Researcher: The target is a DUF433 domain-containing protein from Cyanophyceae: MQIQDYFNFLAPDDIRIKGSRIGIESVLYEYIYRAKTPEEIAEQFETITLEDVYATILYYIFNPLGFNQR

The starting nanobody is: QVQLQESGGGTVQPGGSLKLSCSAAPETSLSTYAMGWFRQAPGQEREFVAGIMSFFDITYYADSVKGRFTISRDNAMNAVYLQMNSVKAEDTAVYYCAARSGIGGVVRPELVDYWGQGTQVTVSS

This is the structural model for those sequences.
Amino acid sequence: MQIQDYFNFLAPDDIRIKGSRIGIESVLYEYIYRAKTPEEIAEQFETITLEDVYATILYYIFNPLGFNQR
Amino acid sequence: QVQLQESGGGTVQPGGSLKLSCSAAPETSLSTYAMGWFRQAPGQEREFVAGIMSFFDITYYADSVKGRFTISRDNAMNAVYLQMNSVKAEDTAVYYCAARSGIGGVVRPELVDYWGQGTQVTVSS
């Protein structure tokens, strides 16, 4: 499954995980600023899987400019 | 120490297809590594082509090859492949298999832990 297949690209600043209403920024906030493990994040959000969390982190690594937040 | 061996390189006509393989000895399970392909043309820096994640088969591609190349993993064969379709002259390069341990992806060459020796792909009419 290709990385873009995990997301709905609704707008340049509105990217959501397929099968969920969760935006990637919610997952990345927990990962970057709350230092949560991918497993903890997947447990926190009932509508996303561990695979979705890993896909989101990988997307951020490739596209940091879209989520370049301090 | 991981030793990666590429194979399948050669000469192919524009618009043709070629499949590259990357394997390691059985004592080194590639299933635990993020794997990828890079390429280097003469006088150019080594550039990312395609990658596959270490836990899930999440694939990602450089824009220049997206829709034409497919990376895949076969854990039973302890191998990673690059299917190259609709090849172009600009695809001519030495192709390197790359492995990285841990969580993450193989995108930047400075983060790669292990490299193969490379296999030449030449697209000529």
């Amino acid at each position: 499954m290709q990385i873009q297949d995990y997301f709905n690209f609704l707008a340049p600043d509105d990217i959501r995980i397929k099968g969920s209403r969760i935006g990637i920024e919610s997952v990345l906030y927990e990962y970057i600023y709350r230092a949560k493990t991918p497993e903890e994040i997947a447990e926190q959000f009932e509508t996303i899987t561990l695979e979705d969390v890993y896909a989101t982190i990988l997307y951020y690594i490739f596209n940091p400019l879209g989520f370049n937040q301090r | 120490q991981v030793q990666l061996q590429e194979s399948g390189g050669g000469t192919v006509q524009p618009g043709g297809s070629l499949k590259l393989s990357c394997s390691a000895a059985p004592e080194t399970s590639l299933s635990t590594y993020a794997m990828g392909w890079f390429r280097q043309a003469p006088g150019q820096e080594r550039e990312f082509v395609a990658g596959i994640m270490s836990f899930f088969d999440i694939t990602y591609y450089a824009d220049s090859v997206k829709g034409r190349f497919t990376i895949s993993r076969d854990n039973a064969m302890n191998a990673v492949y690059l299917q190259m379709n609709s090849v172009k002259a600009e695809d001519t390069a030495v192709y390197y298999c790359a492995a990285r341990s841990g969580i993450g992806g193989v995108v930047r060459p400075e983060l790669v832990d292990y490299w193969g020796q490379g296999t030449q792909v030449t697209v000529s009419s």

Where is the site?

Modeller: It is mostly helical, spanning the target's N-terminus, Tyr31 to Ala35, and Leu50 to Asn68. Both chains are numbered sequentially, without antibody numbering. Nothing is measured in a lab: every structure and outcome is computed. The starting design is our first reference, and it has no reliable pose, so its contacts are unknown.

Researcher: Can D57V and I58P in the binder's CDR2, with I103A in CDR3, be regarded as beneficial?

Modeller: No, they are predicted to be detrimental. Proline restricts the backbone, but without a dependable pose the cause is unclear.

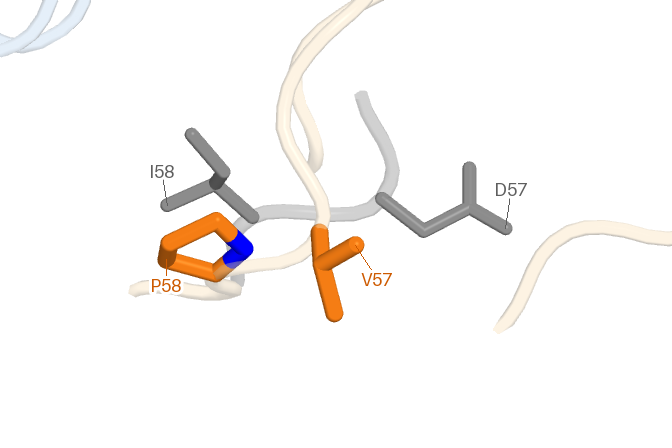
I58P and D57V, old binder overlaid on the new pose, with old side chains gray, new ones orange and no target residue (blue elsewhere) within range. Throughout, dashed lines are the polar contacts of just the one model drawn; the description keeps to bonds found in a majority of the models.

Researcher: Is binding better after F56A, D57N and Y60N in CDR2?

Modeller: No, predicted binding is worse. Two aromatic rings and a charge go, and the pose stays uncertain.

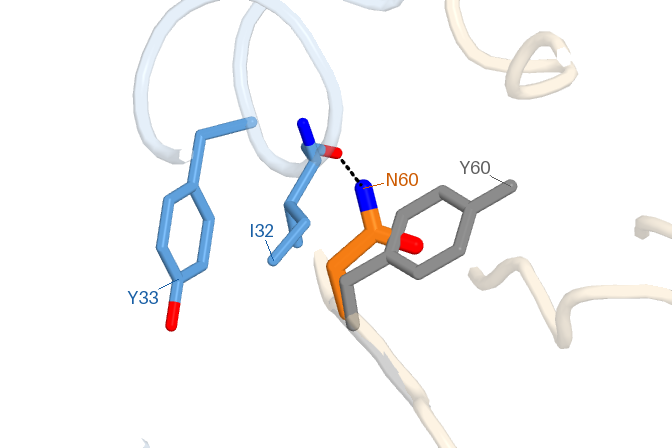
Y60N, overlaid, with target Ile32 and Tyr33.

Researcher: Does T32D in CDR1, with F56Y and I58P, retain, exceed or fall short of the reference's binding?

Modeller: It is predicted to fall short. It adds a charge, a hydroxyl and a proline, with no trustworthy contacts to explain the loss.

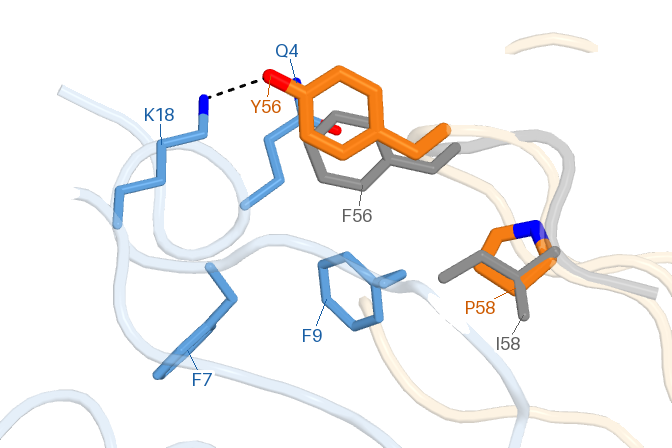
F56Y and I58P, overlaid, with target Gln4, Phe7, Phe9 and Lys18.

Researcher: Verdict on F56L, T59S and V107N?

Modeller: Detrimental, as modelled. Both CDR2 side chains shrink and CDR3 becomes more polar, while the placement remains unresolved.

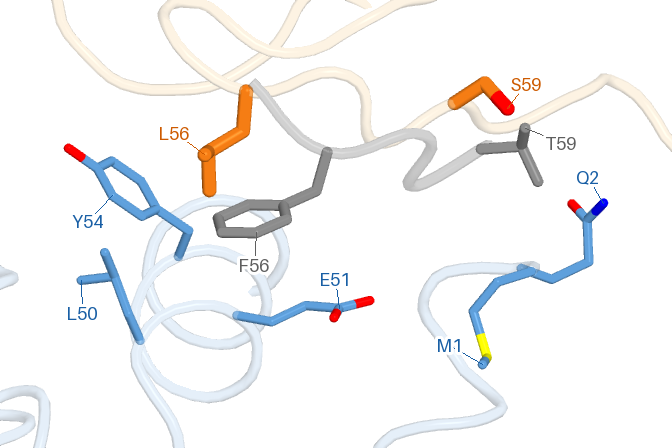
F56L and T59S with target Met1, Gln2, Leu50, Glu51 and Tyr54.

Researcher: What is the effect of Y60E, G105Y and V107L?

Modeller: Negative, by prediction. CDR2 trades a ring for an acid and CDR3 gains bulk, without settling on the target.

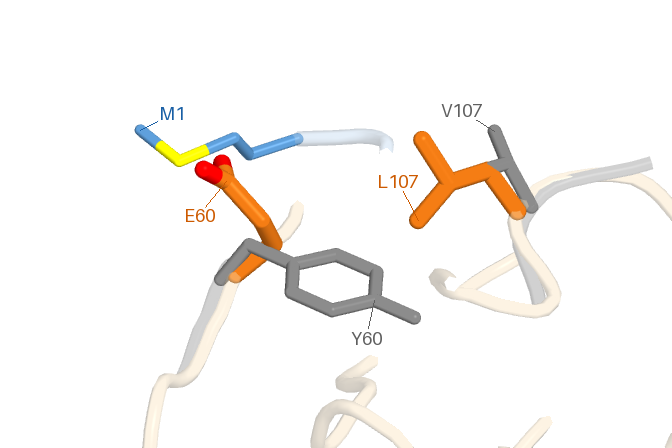
Y60E and V107L, overlaid, with target Met1.

Researcher: Can F56I, T59Y and G105H be considered helpful?

Modeller: No, they are expected to weaken binding. Rings replace two small residues, but again no credible pose emerges.

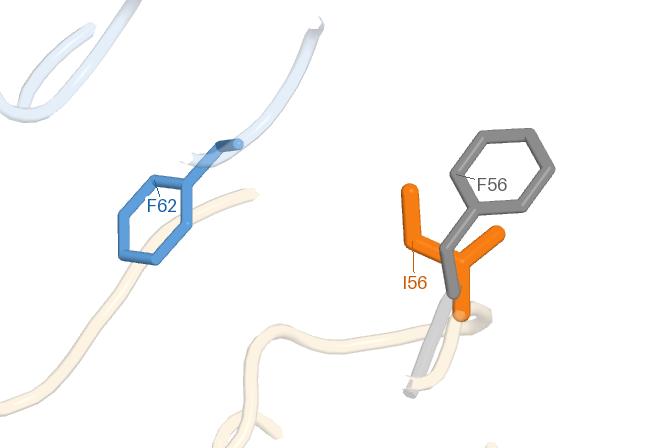
F56I, overlaid, with target Phe62.

Researcher: Is binding better with I58V, Y60T and G105L?

Modeller: It is computed to be worse. CDR2 loses bulk and CDR3 a flexible glycine; where either sits is still unknown.

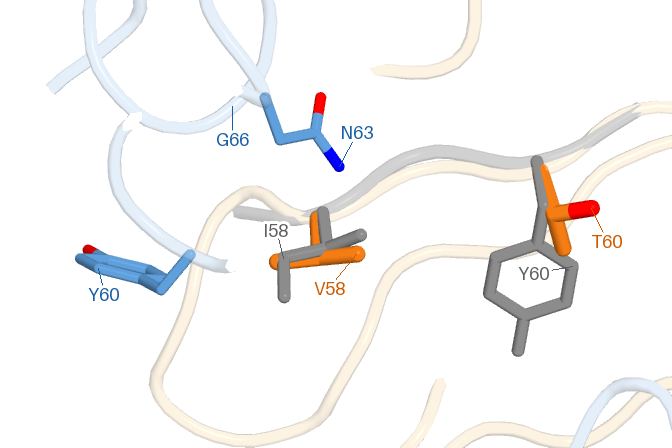
I58V and Y60T, overlaid, with target Tyr60, Asn63 and Gly66.

Researcher: How do M53E, F56N and I58N compare with the reference?

Modeller: They fall short in the prediction, with no firm pose. Making these hydrophobic CDR2 residues polar may remove useful packing surface.

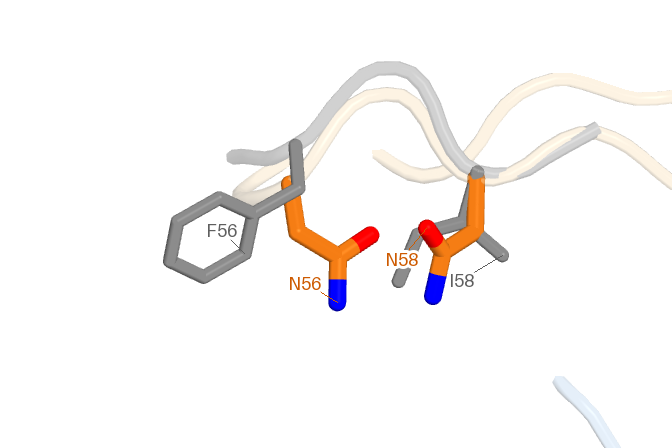
I58N and F56N, overlaid, with no target residue within range.

Researcher: Verdict on Y60K, G105Y and V107D?

Modeller: Predicted to be detrimental. Each of the two loops gains a charge, and the complex remains too uncertain to interpret.

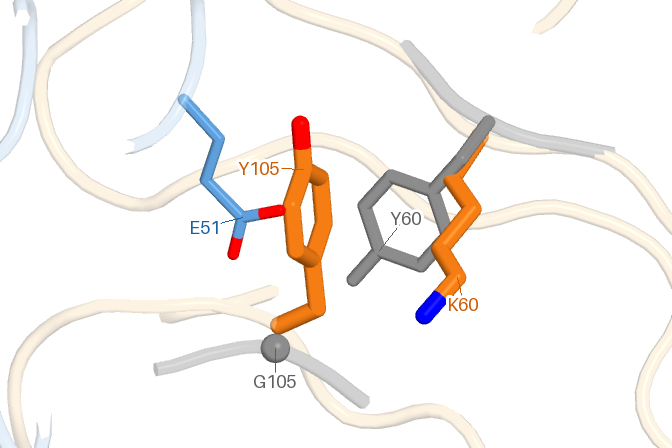
Y60K and G105Y, overlaid, with target Glu51.

Researcher: What is the effect of I58N, Y60W and G105L?

Modeller: Negative, as computed. Tryptophan keeps position 60 aromatic, but this combination also lacks a reliable placement.

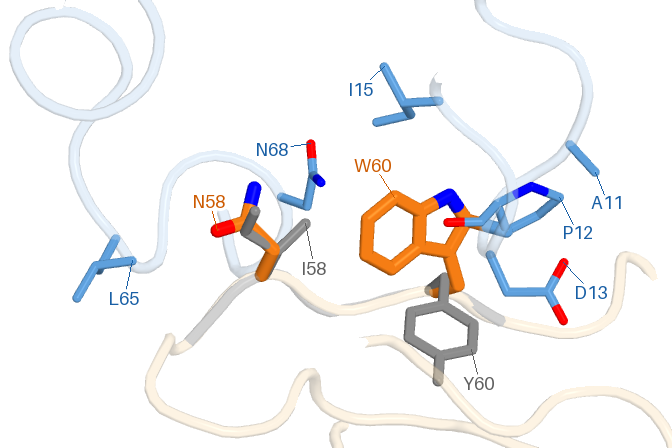
I58N and Y60W, overlaid, with target Ala11, Pro12, Asp13, Ile15, Leu65 and Asn68.

Researcher: Can M53N, F56I and L111R be regarded as beneficial?

Modeller: No, the prediction is unfavorable. Two hydrophobic residues turn polar or charged, and the pose is still undefined.

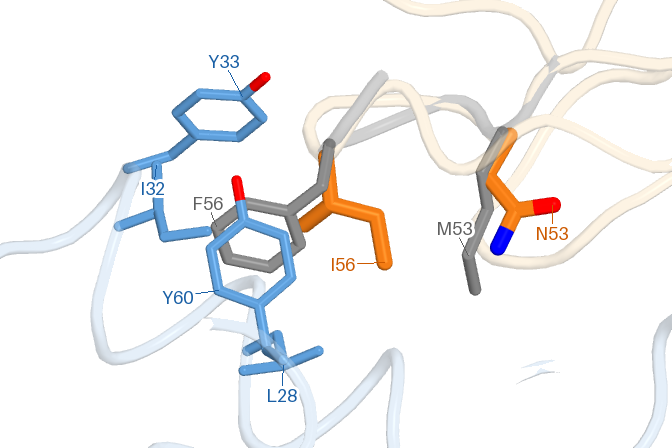
F56I and M53N, overlaid, with target Leu28, Ile32, Tyr33 and Tyr60.

Researcher: Is binding better after F56Y, G102I and R108V?

Modeller: Yes, predicted binding is far better, and this becomes the reference. A defined pose appears, with binder Tyr56 against target Leu50, Glu51 and Tyr54. Binder Ile102 also meets Tyr54, and its backbone hydrogen-bonds to target Tyr31. Binder Val108 makes no lasting contact.

Packing around Tyr54 from two loops plausibly anchors the binder. No mutation earns the credit alone, and F56Y also appears in an earlier losing combination.

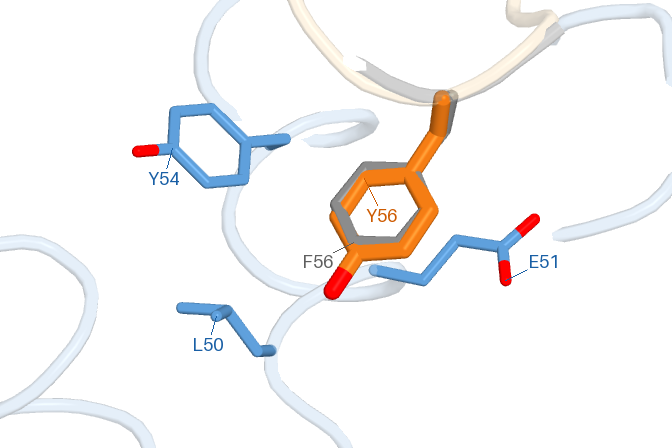
F56Y with target Leu50, Glu51 and Tyr54.

Researcher: Next come G104A, L111N and V112I in CDR3. Binder Gly104 and Val112 have no stable contacts, and Leu111 only grazes target Tyr60 and Ile61. Does this retain, exceed or fall short of the reference's binding?

Modeller: It is predicted to exceed it, and becomes the reference. Binder Ala104 rests on target Tyr31 and Ala35, and Ile112 reaches target Phe62, while Asn111 has no steady partner. Binder Gly105 gains a backbone-to-backbone hydrogen bond with Tyr31, and Pro109 gains packing against target Tyr60. The small hydrophobic additions probably fill gaps, though their contributions cannot be separated.

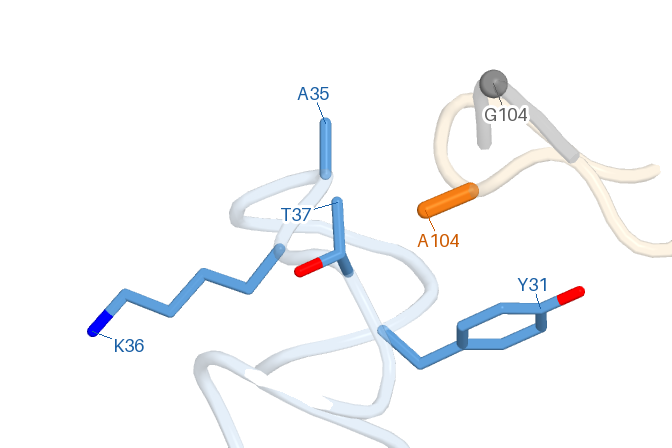
G104A, overlaid, with target Tyr31, Ala35, Lys36 and Thr37.

Researcher: Binder Tyr60 lies against target Ile3, Leu58, Tyr59, Phe62 and Asn63. Binder Arg100 contacts target Ile61 and hydrogen-bonds to its backbone, while Glu110 touches target Pro64 and hydrogen-bonds to Asn68. Verdict on Y60F, R100L and E110D?

Modeller: Strongly detrimental in the prediction, so the reference stays. Binder Phe60 keeps its neighbors except Leu58. Binder Leu100 packs against target Ile61 and Phe62, but its side chain cannot hydrogen-bond. The shorter Asp110 loses its contacts, and binder Ile102 loses its bond to target Tyr31. Extra hydrophobic contact apparently fails to make up for these losses.

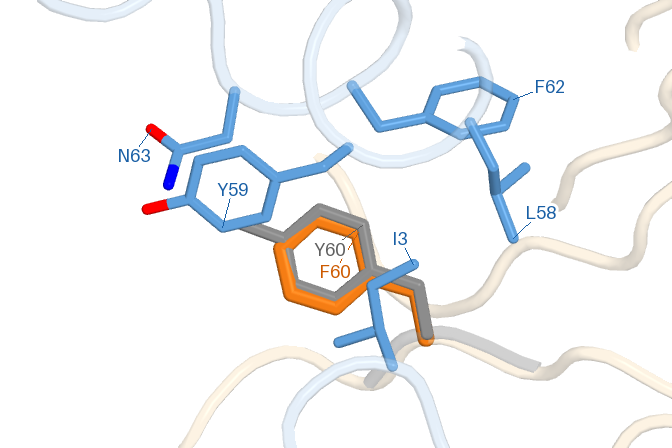
Y60F with target Ile3, Leu58, Tyr59, Phe62 and Asn63.

Researcher: Binder Ala34 in CDR1 touches target Phe62, Arg100 holds target Ile61, and Ile102 engages target Tyr31 and Tyr54. What is the effect of A34D, R100P and I102T?

Modeller: Strongly negative, as modelled. None of the new residues keeps a stable contact, and the pose shifts. Binder Ile58 moves from target Tyr54 to Ile3, and Val106 gains target Leu58 and Ile61. However, binder Phe38 loses target Phe62, and Met53 loses target Ile57. Aspartate probably suits the nonpolar Phe62 surface poorly, while proline lacks arginine's hydrogen-bond donors and threonine offers less hydrophobic surface than isoleucine.

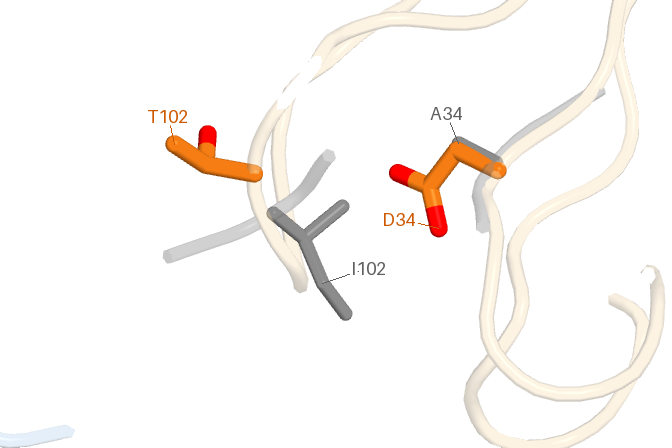
I102T and A34D, overlaid, with no target residue within range.

Researcher: Binder Met53 touches target Tyr54, Ile57 and Leu58; Tyr56 covers target Leu50, Glu51 and Tyr54; and Pro109 meets target Tyr60 and Asn68. Can M53L, Y56I and P109R be regarded as beneficial?

Modeller: No, they are predicted to be detrimental and are dropped. Binder Leu53 misses Ile57, Ile56 keeps only Glu51, and Arg109 finds no steady partner. Binder Ile58 gains target Ile3, but binder Tyr60 loses target Leu58, Ala104 loses target Ala35, and Gly105 loses its bond to target Tyr31. The shorter, branched CDR2 side chains likely cover the helix less well.

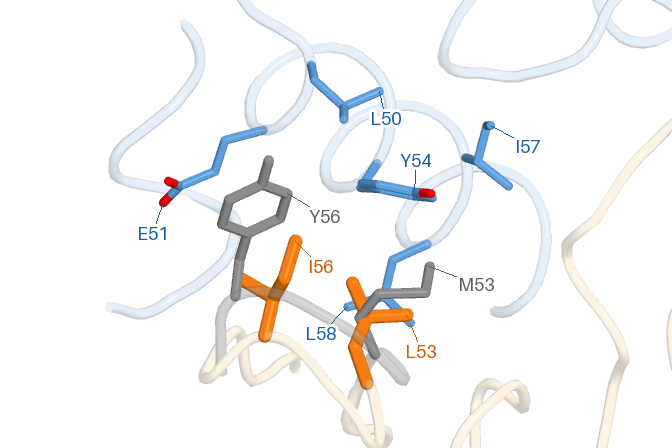
M53L and Y56I with target Leu50, Glu51, Tyr54, Ile57 and Leu58.

Researcher: Binder Asp57 and Gly105 form backbone-to-backbone hydrogen bonds with target Met1 and Tyr31 respectively, and Pro109 meets target Tyr60 and Asn68. Is binding better after D57P, G105K and P109G?

Modeller: Yes, it is predicted to be better, making this the reference. Binder Pro57 keeps the Met1 bond, which needs no aspartate side chain. Lys105 and Gly109 have no lasting contacts, but binder Asn111 now hydrogen-bonds to the backbones of target Tyr60 and Ile61 and packs against Ile61. Glycine may let CDR3 relax into this arrangement, although no design isolates it.

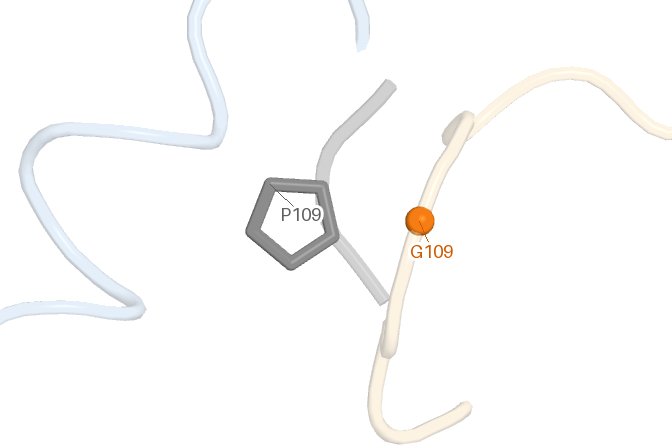
P109G, overlaid, with no target residue within range.

Researcher: Which design is best overall?

Modeller: That one, with a confident modelled interface and far better predicted binding than the start. It carries F56Y, D57P, G102I, G104A, G105K, R108V, P109G, L111N and V112I: QVQLQESGGGTVQPGGSLKLSCSAAPETSLSTYAMGWFRQAPGQEREFVAGIMSFYPITYYADSVKGRFTISRDNAMNAVYLQMNSVKAEDTAVYYCAARSIIAKVVVGENIDYWGQGTQVTVSS

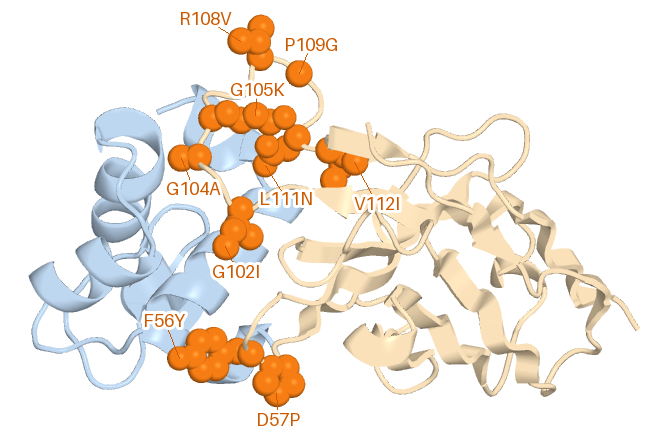
The final complex, target pale blue and binder pale orange, with side chains that differ from the start as orange spheres.

Researcher: What does this target want from a binder?

Modeller: The predictions favor aromatic and hydrophobic cover for its helical face. Binder Met53, Phe55, Tyr56, Ile58 and Ile102 surround target Tyr54. Binder Phe38, Phe48, Tyr60 and Ile112 gather around target Phe62, and Ala104 and Val106 cover target Tyr31 and Ile32.

They also favor hydrogen bonds involving the backbone. The backbones of binder Pro57 and Thr59 pair with the target's N-terminus, and those of Ile102 and Val107 bond to target Tyr31 and Asn68. Polar Asn111 bonds to the backbones of target Tyr60 and Ile61, with binder Arg100 also against Ile61.

Since the mutations always come in groups, the warnings are tentative. The predictions argue against shortening or adding polarity to the binder side chains around target Tyr54, placing an acid beside target Phe62, and replacing binder Tyr60 or Arg100.